# Substitutions in a minibinder against TPD1 protein homolog 1

The target is TPD1 protein homolog 1 from Arabidopsis thaliana.

Target sequence: NDFEGSNDRRSIALKARSFVSINENRTALSRKLLLSPDIGDGTNRIGQDCSKDDIVLFQGSTNPLPSGVPSYTVEIFNSCVSDCNIAEIHVSCGWFSSVRLVNPRVFRRLDYDDCLVNDGQPLGPGQSLSFQYANSFSYPLSVASVSCF

Starting binder sequence: SLEEALQKFKAEPKKQPKTVESLERLIEAAEELLEGLIESGSPKEDRENFQEDLEFFRKELEKRKAQ

Predicted complex (target, then binder):
């Protein structure tokens, strides 16, 4: 078996309990082939292997506020094509600030260079969310970490 | 003016200020921006939100000065 992996066994993962210990695990055993970076890259879109690269972040300018302050729209999208729910999405955001309120359940600063998306809740495959913020420039936002479920 | 405050804030380092002095300049620019928002009649919830951002910068300055 497998380390279970699929349908219940379905999936793949293959026993590693996560990968865990030194037995035929699976985890590693055959795994050099299956767990190599190339294979990992090849499988991150297929299933339970998810990573921060599955979250795509886009940012573009939009109409300024009535006061003239520039405004930007951000979209965050889970590009997984299968059952990978991605939660605890943290974005590198520098000294993020906005002269318009951004819904804190959608996006908020936890600390320097650490902003939280969706209050830590999951985005499922193909789901997205968006928000707008305003400042004299756009922040360089990038996904820093995620948790897969 | 709001326009001048926006340009001053744009000029400050945004990702990692390297020194106490650069964080002090960021805070000064943010204070001027808040004044501009008030003078331009920006909505109260936006001004209060930016006030919280400013307080965050001030707390970070205090942390760096204590190091």
């Amino acid at each position: 078996n497998d380390f279970e992996g699929s349908n219940d066994r379905r999936s793949i993962a293959l026993k590693a309990r996560s990968f865990v210990s030194i037995n035929e695990n699976r985890t590693a055993l055959s795994r050099k082939l299956l767990l190599s970076p190339d294979i990992g890259d090849g499988t991150n879109r297929i299933g339970q292997d998810c990573s921060k690269d599955d979250i795509v972040l886009f940012q573009g300018s939009t109409n300024p506020l009535p006061s003239g302050v520039p405004s930007y729209t951000v979209e965050i999208f889970n590009s997984c094509v299968s059952d990978c729910n991605i939660a605890e999405i943290h974005v590198s955001c520098g000294w993020f600030s906005s002269v318009r309120l951004v819904n804190p359940r959608v996006f908020r600063r936890l600390d320097y260079d650490d902003c939280l998306v969706n209050d830590g809740q999951p985005l499922g495959p193909g789901q997205s969310l968006s928000f707008q913020y305003a400042n004299s420039f756009s922040y360089p936002l990038s996904v820093a970490s995620v948790s897969c479920f | 003016s709001l326009e001048e405050a926006l340009q001053k804030f744009k000029a400050e380092p945004k990702k990692q200020p390297k020194t106490v002095e650069s964080l002090e300049r960021l805070i000064e620019a943010a204070e001027e921006l808040l004044e501009g928002l008030i003078e331009s009649g920006s909505p109260k919830e936006d001004r209060e939100n930016f006030q919280e951002d400013l307080e965050f910068f001030r707390k970070e300055l205090e942390k760096r000065k204590a190091q």

All structures and binding outcomes here are computed rather than measured, and may be mistaken.

## 1. Candidate F56I

F56I, in binder helix 3, ranks far worse than the starting design, which serves as the reference. Binder Phe56 lies against Trp95, Arg109 and Asp111 of the target, whereas the isoleucine variant cannot be placed on the target with confidence. A shorter, β-branched side chain probably cannot cover the surface that the flat ring spans. Phe56 is retained.

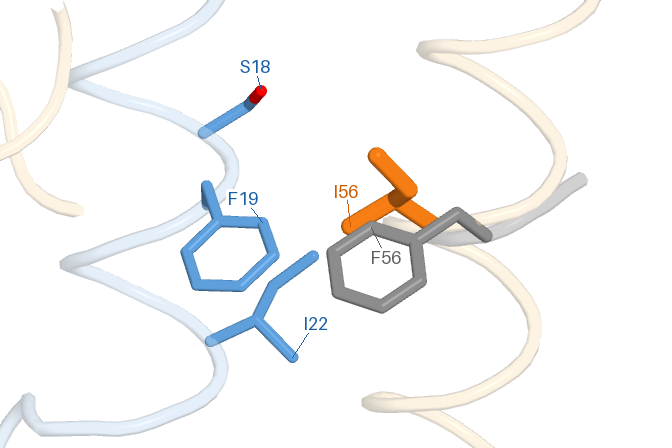
F56I with target Ser18, Phe19 and Ile22, showing the old binder laid onto the new pose, the old side chain in gray, the new one in orange and target residues in blue. Each close-up shows one of several predicted models, with close polar atoms joined by dashes; a bond that most other predictions lack is treated as absent in the text.

## 2. Candidate F9Y

With F9Y in helix 1, the candidate ranks far worse than the reference and is dropped. Binder Phe9 contacts target Asn135 and Phe137, and no reliable binding mode is predicted once it is replaced. Tyrosine adds only a hydroxyl, which suggests that the position is sensitive to shape or polarity, either at the interface or within the binder's own fold.

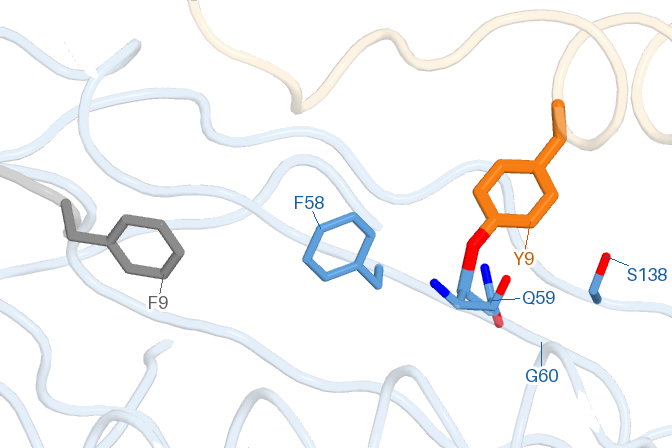
F9Y with target Phe58, Gln59, Gly60 and Ser138, the old binder overlaid on the new pose.

## 3. Candidate P17F and N49M

P17F, in the loop after helix 1, and N49M, in helix 3, together rank far worse. In the reference, binder Pro17 has no steady target contact, while binder Asn49 hydrogen-bonds to the backbone of target Ser98 and rests against target Leu101. The candidate has no well-defined pose. Losing either the proline's rigidity or the amide's hydrogen bond could be responsible, and neither substitution is kept.

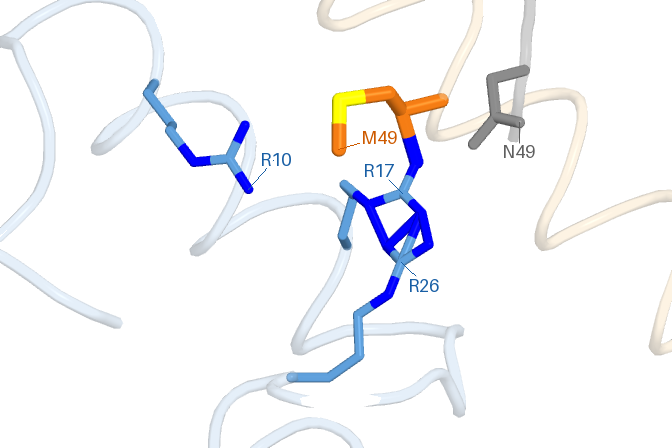
N49M with target Arg10, Arg17 and Arg26, the old binder overlaid on the new pose.

## 4. Candidate K14Y and N49Y

Pairing K14Y in helix 1 with N49Y in helix 3 leaves the ranking about the same. Like the lysine, binder Tyr14 forms a backbone-to-backbone hydrogen bond with target Trp95 and touches Phe137, and it adds a hydrogen bond to target Asn135 and packing against Tyr139. Binder Tyr49 gives up the hydrogen bond to target Ser98 and instead lies across Ser98, Arg100, Leu101 and Val102.

Helix 1 gains some contacts elsewhere, but binder Leu6 loses its backbone hydrogen bond to target Ser136, and binder Phe9 and Lys10 lose contact with target Phe137. Gains and losses may cancel. The reference is unchanged.

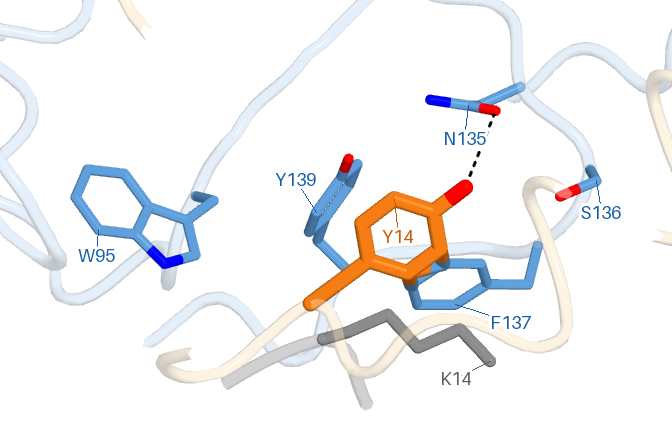
K14Y with target Trp95, Asn135, Ser136, Phe137 and Tyr139.

## 5. Candidate K15I and L26E

The candidate carrying K15I in helix 1 and L26E in helix 2 ranks level with the reference. Binder Lys15 originally forms a salt bridge with target Asp113, a hydrogen bond to Ser92 and a backbone hydrogen bond to Tyr112, while binder Leu26 sits against target Trp95.

The candidate adopts a different pose, with its Ile15 against target Leu123, Gln127 and Leu129 and its Glu26 against target Phe19. The similar rank therefore says little about whether the original site tolerates these substitutions. Neither is carried forward.

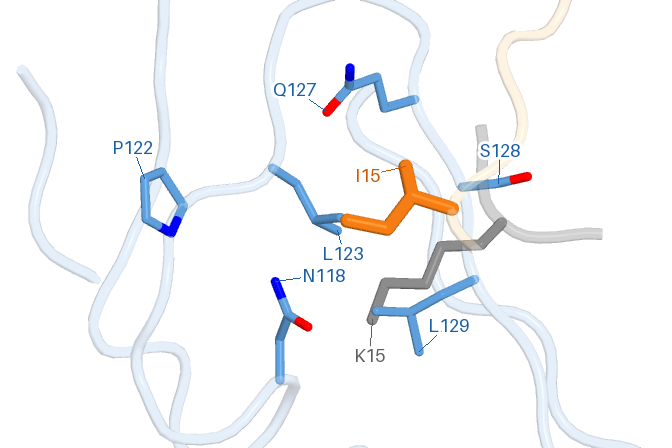
K15I with target Leu123, Gln127, Leu129 and their neighbors, the old binder overlaid on the new pose.

## 6. Candidate K10F and D46W

Introducing K10F in helix 1 and D46W in helix 3 makes the design rank far worse. In the reference, binder Lys10 makes a backbone hydrogen bond to target Ser136 and leans on Phe137. Binder Asp46 fits against target Val99 and Arg100 and accepts a hydrogen bond from the Leu101 backbone. The bulky tryptophan side chain cannot accept that bond, which may help explain why no dependable complex is predicted, although K10F could also contribute. Both are discarded.

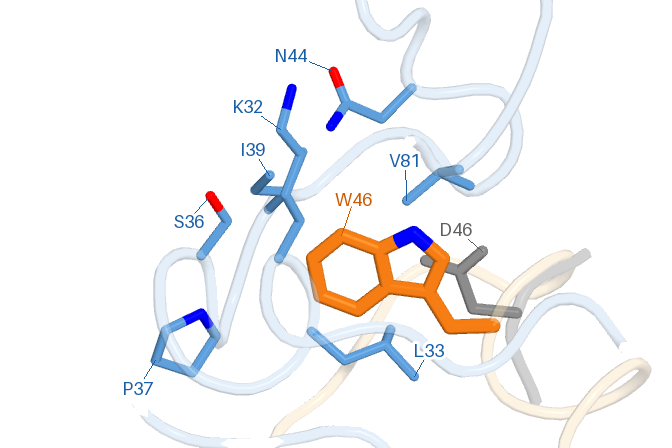
D46W with target Lys32, Leu33, Ile39 and nearby residues, the old binder overlaid on the new pose.

## 7. Candidate F9S and F57Q

F9S in helix 1, combined with F57Q in helix 3, ranks far worse. Binder Phe9 normally meets target Asn135 and Phe137, and binder Phe57 meets target Trp95 and Ser97. With both rings replaced by smaller polar groups, the binder's placement becomes uncertain. Lost hydrophobic packing is a plausible cause, but it cannot be assigned to one position. Both phenylalanines stay.

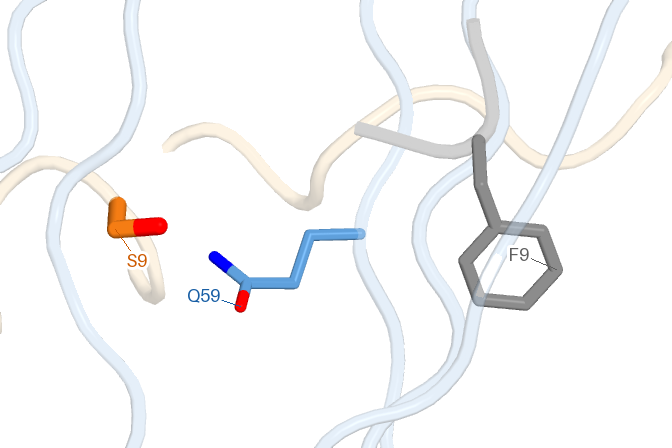
F9S with target Gln59, the old binder overlaid on the new pose.

## 8. Candidate F9I

On its own, F9I ranks far worse than the reference. The packing of binder Phe9 against target Asn135 and Phe137 gives way to a model too uncertain to interpret. Isoleucine is nonpolar, so hydrophobicity alone appears insufficient at this helix 1 position. Together with the tyrosine and serine variants, the result points to a need for the shape of an unsubstituted phenyl ring, and Phe9 is kept.

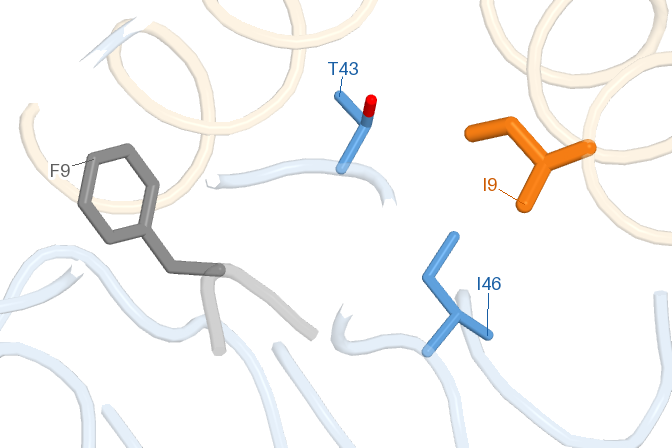
F9I with target Thr43 and Ile46, the old binder overlaid on the new pose.

## 9. Candidate K15Q

The substitution K15Q, at the end of helix 1, ranks far worse and is not adopted. Glutamine can form hydrogen bonds but lacks the charge with which binder Lys15 pairs with target Asp113, and the candidate finds no convincing pose. K15I also removes this charge, in a candidate that changes pose, so the lysine may help hold the starting design in its orientation.

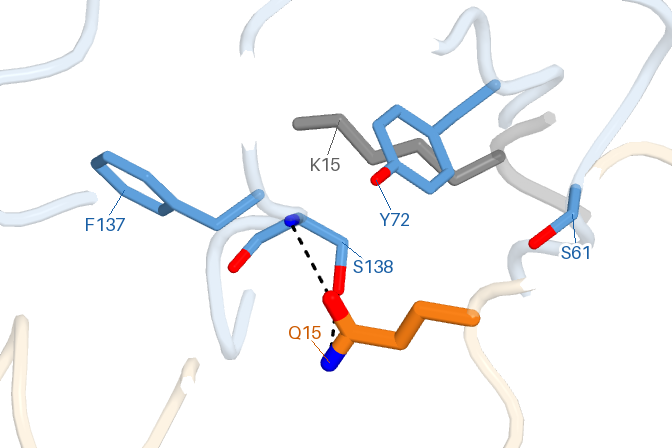
K15Q with target Ser61, Tyr72, Phe137 and Ser138, the old binder overlaid on the new pose.

## 10. Candidate D53L

With D53L in helix 3, the design ranks far worse. Binder Asp53 sits against target Ser97, hydrogen-bonds to the Ser98 backbone and forms a salt bridge with Arg109. Leucine has a similar branched outline but can make neither polar interaction, which probably explains why the complex is no longer reliably predicted. Asp53 remains.

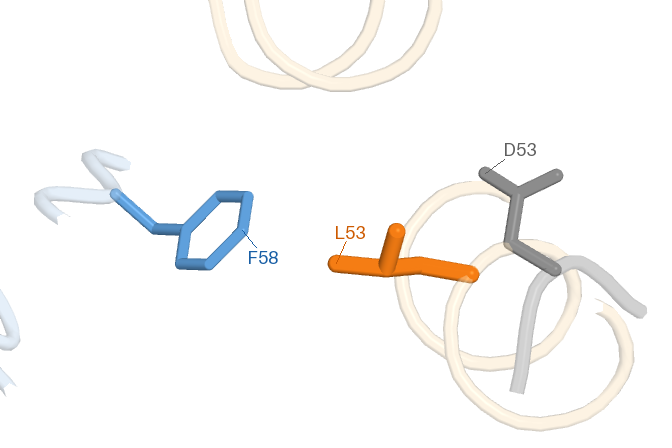
D53L with target Phe58, the old binder overlaid on the new pose.

## 11. Candidate E52W and D53N

The adjacent helix 3 substitutions E52W and D53N rank worse than the reference. Beforehand, binder Glu52 only grazes target Arg109, while binder Asp53 forms the salt bridge with it. Afterward the pose differs: binder Trp52 lies against target Arg17, Phe77 and Ser128, and binder Asn53 also touches that phenylalanine. Removing negative charge near Arg109 may disfavor the original pose, or the new indole may favor another surface. The pair is set aside.

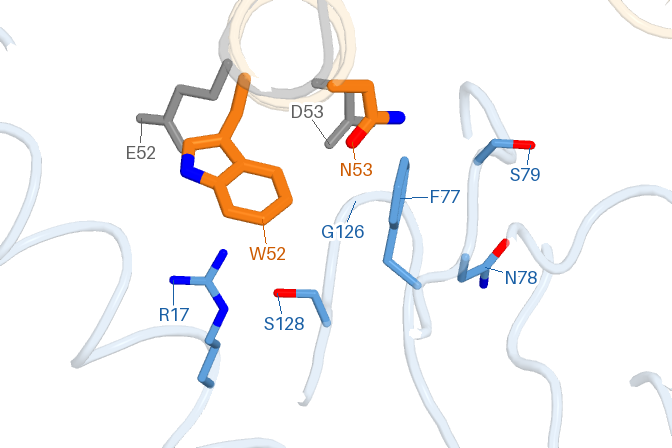
D53N and E52W with target Arg17, Phe77, Ser128 and their neighbors, the old binder overlaid on the new pose.

## 12. Candidate N49Q and K59A

Together, N49Q and K59A in helix 3 rank far worse, and the starting design remains the reference. Binder Lys59 has no persistent target contact, whereas binder Asn49 hydrogen-bonds to the backbone of target Ser98. The candidate yields no trustworthy pose. Glutamine's extra methylene could misplace the amide, but the Tyr49 candidate loses the same bond and holds its rank, perhaps through added packing. The cause is unresolved by this pair alone.

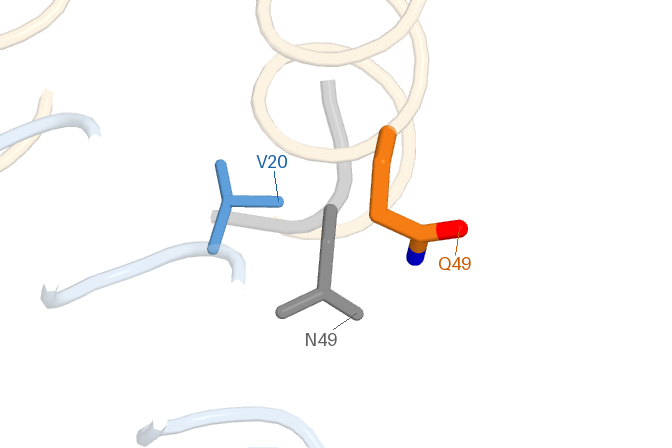
N49Q with target Val20, the old binder overlaid on the new pose.

## 13. Candidate L23V and K59A

When L23V in helix 2 accompanies K59A in helix 3, the candidate ranks better and becomes the reference. Binder Val23 keeps the leucine's contact with target Trp95 using a smaller side chain, and binder Ala59, like the lysine, makes no steady contact. Elsewhere, binder Lys63 gains a salt bridge with target Asp111, while binder Leu6 loses its backbone hydrogen bond to target Ser136 and binder Phe9 its contact with target Phe137.

A small adjustment of the helices may favor the new salt bridge, but neither substitution can be credited alone. Because K59A is tolerated here, N49Q is the likelier liability in candidate 12.

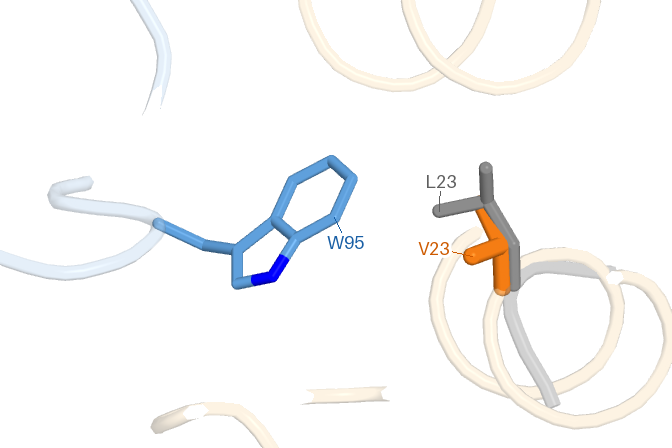
L23V with target Trp95.

## 14. Candidate I27V

Adding I27V in helix 2 gives a candidate that ranks better, and it is carried forward with L23V and K59A. Neither isoleucine nor valine at this binder position contacts the target consistently, yet the backbone hydrogen bond between binder Leu6 and target Ser136 returns. Direct contacts do not explain the result. The smaller side chain may alter how the binder's helices settle against each other.

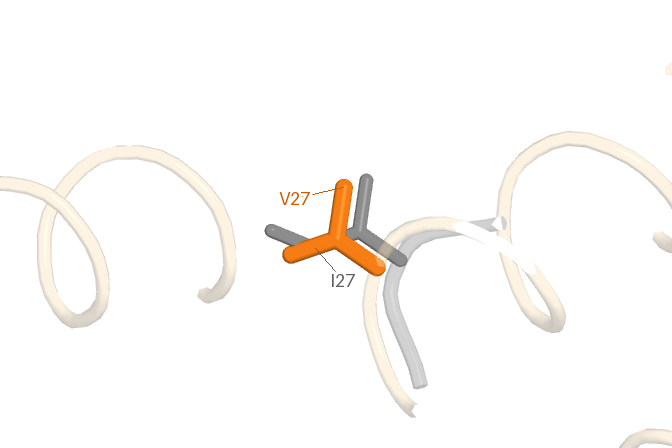
I27V, with no target residue close enough to be drawn.

## 15. Candidate E3Q and P13V

The ranking is essentially unchanged by E3Q and P13V, both in helix 1. Binder Glu3 has no steady contact, and Gln3 only brushes target Ser67 and Gly68. Binder Pro13 touches target Trp95, and the valine extends this packing to target Phe137 and Tyr139.

Binder Asn49 gains a hydrogen bond to the backbone of target Arg100, but binder Phe9, Phe56 and Phe57 lose contacts with target Asn135, Tyr112 and Ser97, respectively. These changes may offset one another, and the reference stays as it is.

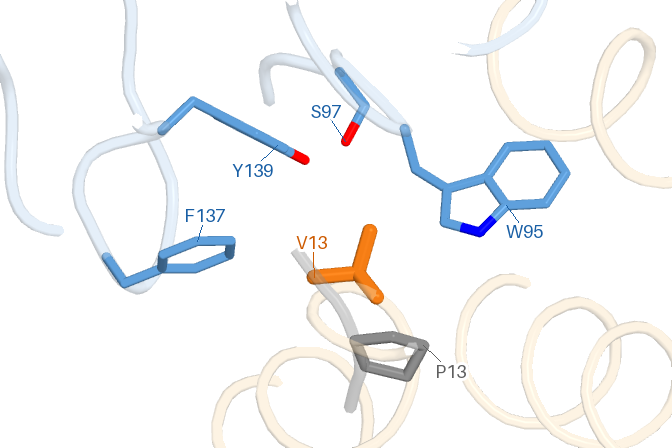
P13V with target Trp95, Ser97, Phe137 and Tyr139.

## 16. Candidate P13V and G36A

P13V in helix 1, now paired with G36A in helix 2, ranks better, and both substitutions are kept. Binder Val13 exchanges the proline's contact with target Trp95 for packing against Phe137 and Tyr139. Binder position 36 has no steady target contact before or after. Binder Pro17 gains a backbone hydrogen bond to target Trp95, and binder Asn49 a hydrogen bond to the backbone of target Arg100.

Valine offers a nonpolar surface to the aromatic rings, and replacing proline or glycine generally stabilizes a helix. Since P13V brings no net gain alongside E3Q, the improvement may depend on G36A, on retaining Glu3, or on the combination.

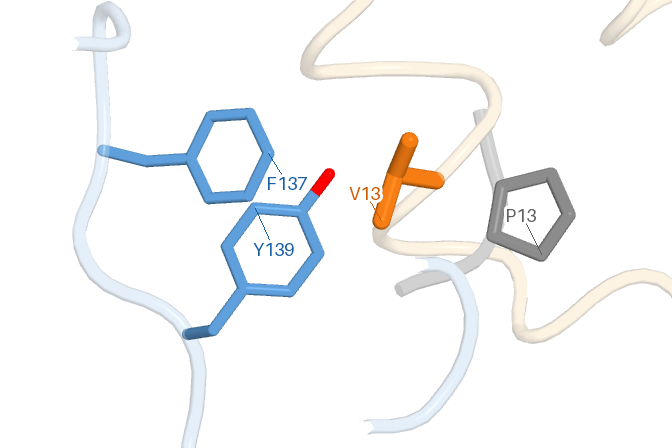
P13V with target Phe137 and Tyr139, the old binder overlaid on the new pose.

## The resulting design and what the target favors

The best design is candidate 16, which carries P13V, L23V, I27V, G36A and K59A. It ranks far better than the starting design, and its interface is predicted with confidence.

Final binder sequence: SLEEALQKFKAEVKKQPKTVESVERLVEAAEELLEALIESGSPKEDRENFQEDLEFFRAELEKRKAQ

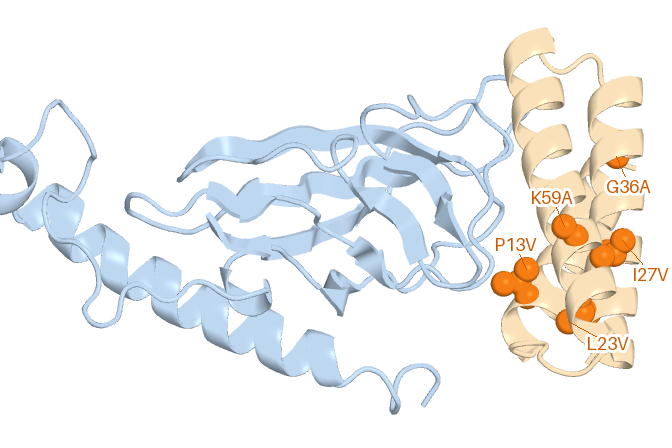
The whole final complex, with the target in pale blue, the binder in pale orange and side chains that differ from the start as orange spheres.

The predictions favor a binder that covers the target's hydrophobic loop residues with nonpolar side chains. Target Trp95 is surrounded by binder residues including Pro17, Val23, Leu26, Phe56 and Phe57. Target Phe137 is met by Phe9, Lys10, Val13 and Lys14 of binder helix 1, and target Val99 by binder Leu33, Leu37 and Phe50. Single substitutions support phenylalanine at binder positions 9 and 56, whereas the nonpolar residues around target Val99 are untested.

Along target residues 97 to 101, the models favor short polar side chains that hydrogen-bond to the backbone, namely binder Asp46, Asn49 and Asp53. The evidence is most direct for Asp53, which also pairs with target Arg109. Binder Lys63 complements target Asp111, and lysine is preferred to glutamine at binder position 15 in the starting design, although it is not among the final contacts.

The predictions disfavor replacing the interface phenylalanines or removing the charge at binder position 53, and no candidate that introduces a large aromatic residue ranks better. The favored candidates instead preserve these anchors and place small nonpolar residues, valine or alanine, beside or away from the main contacts.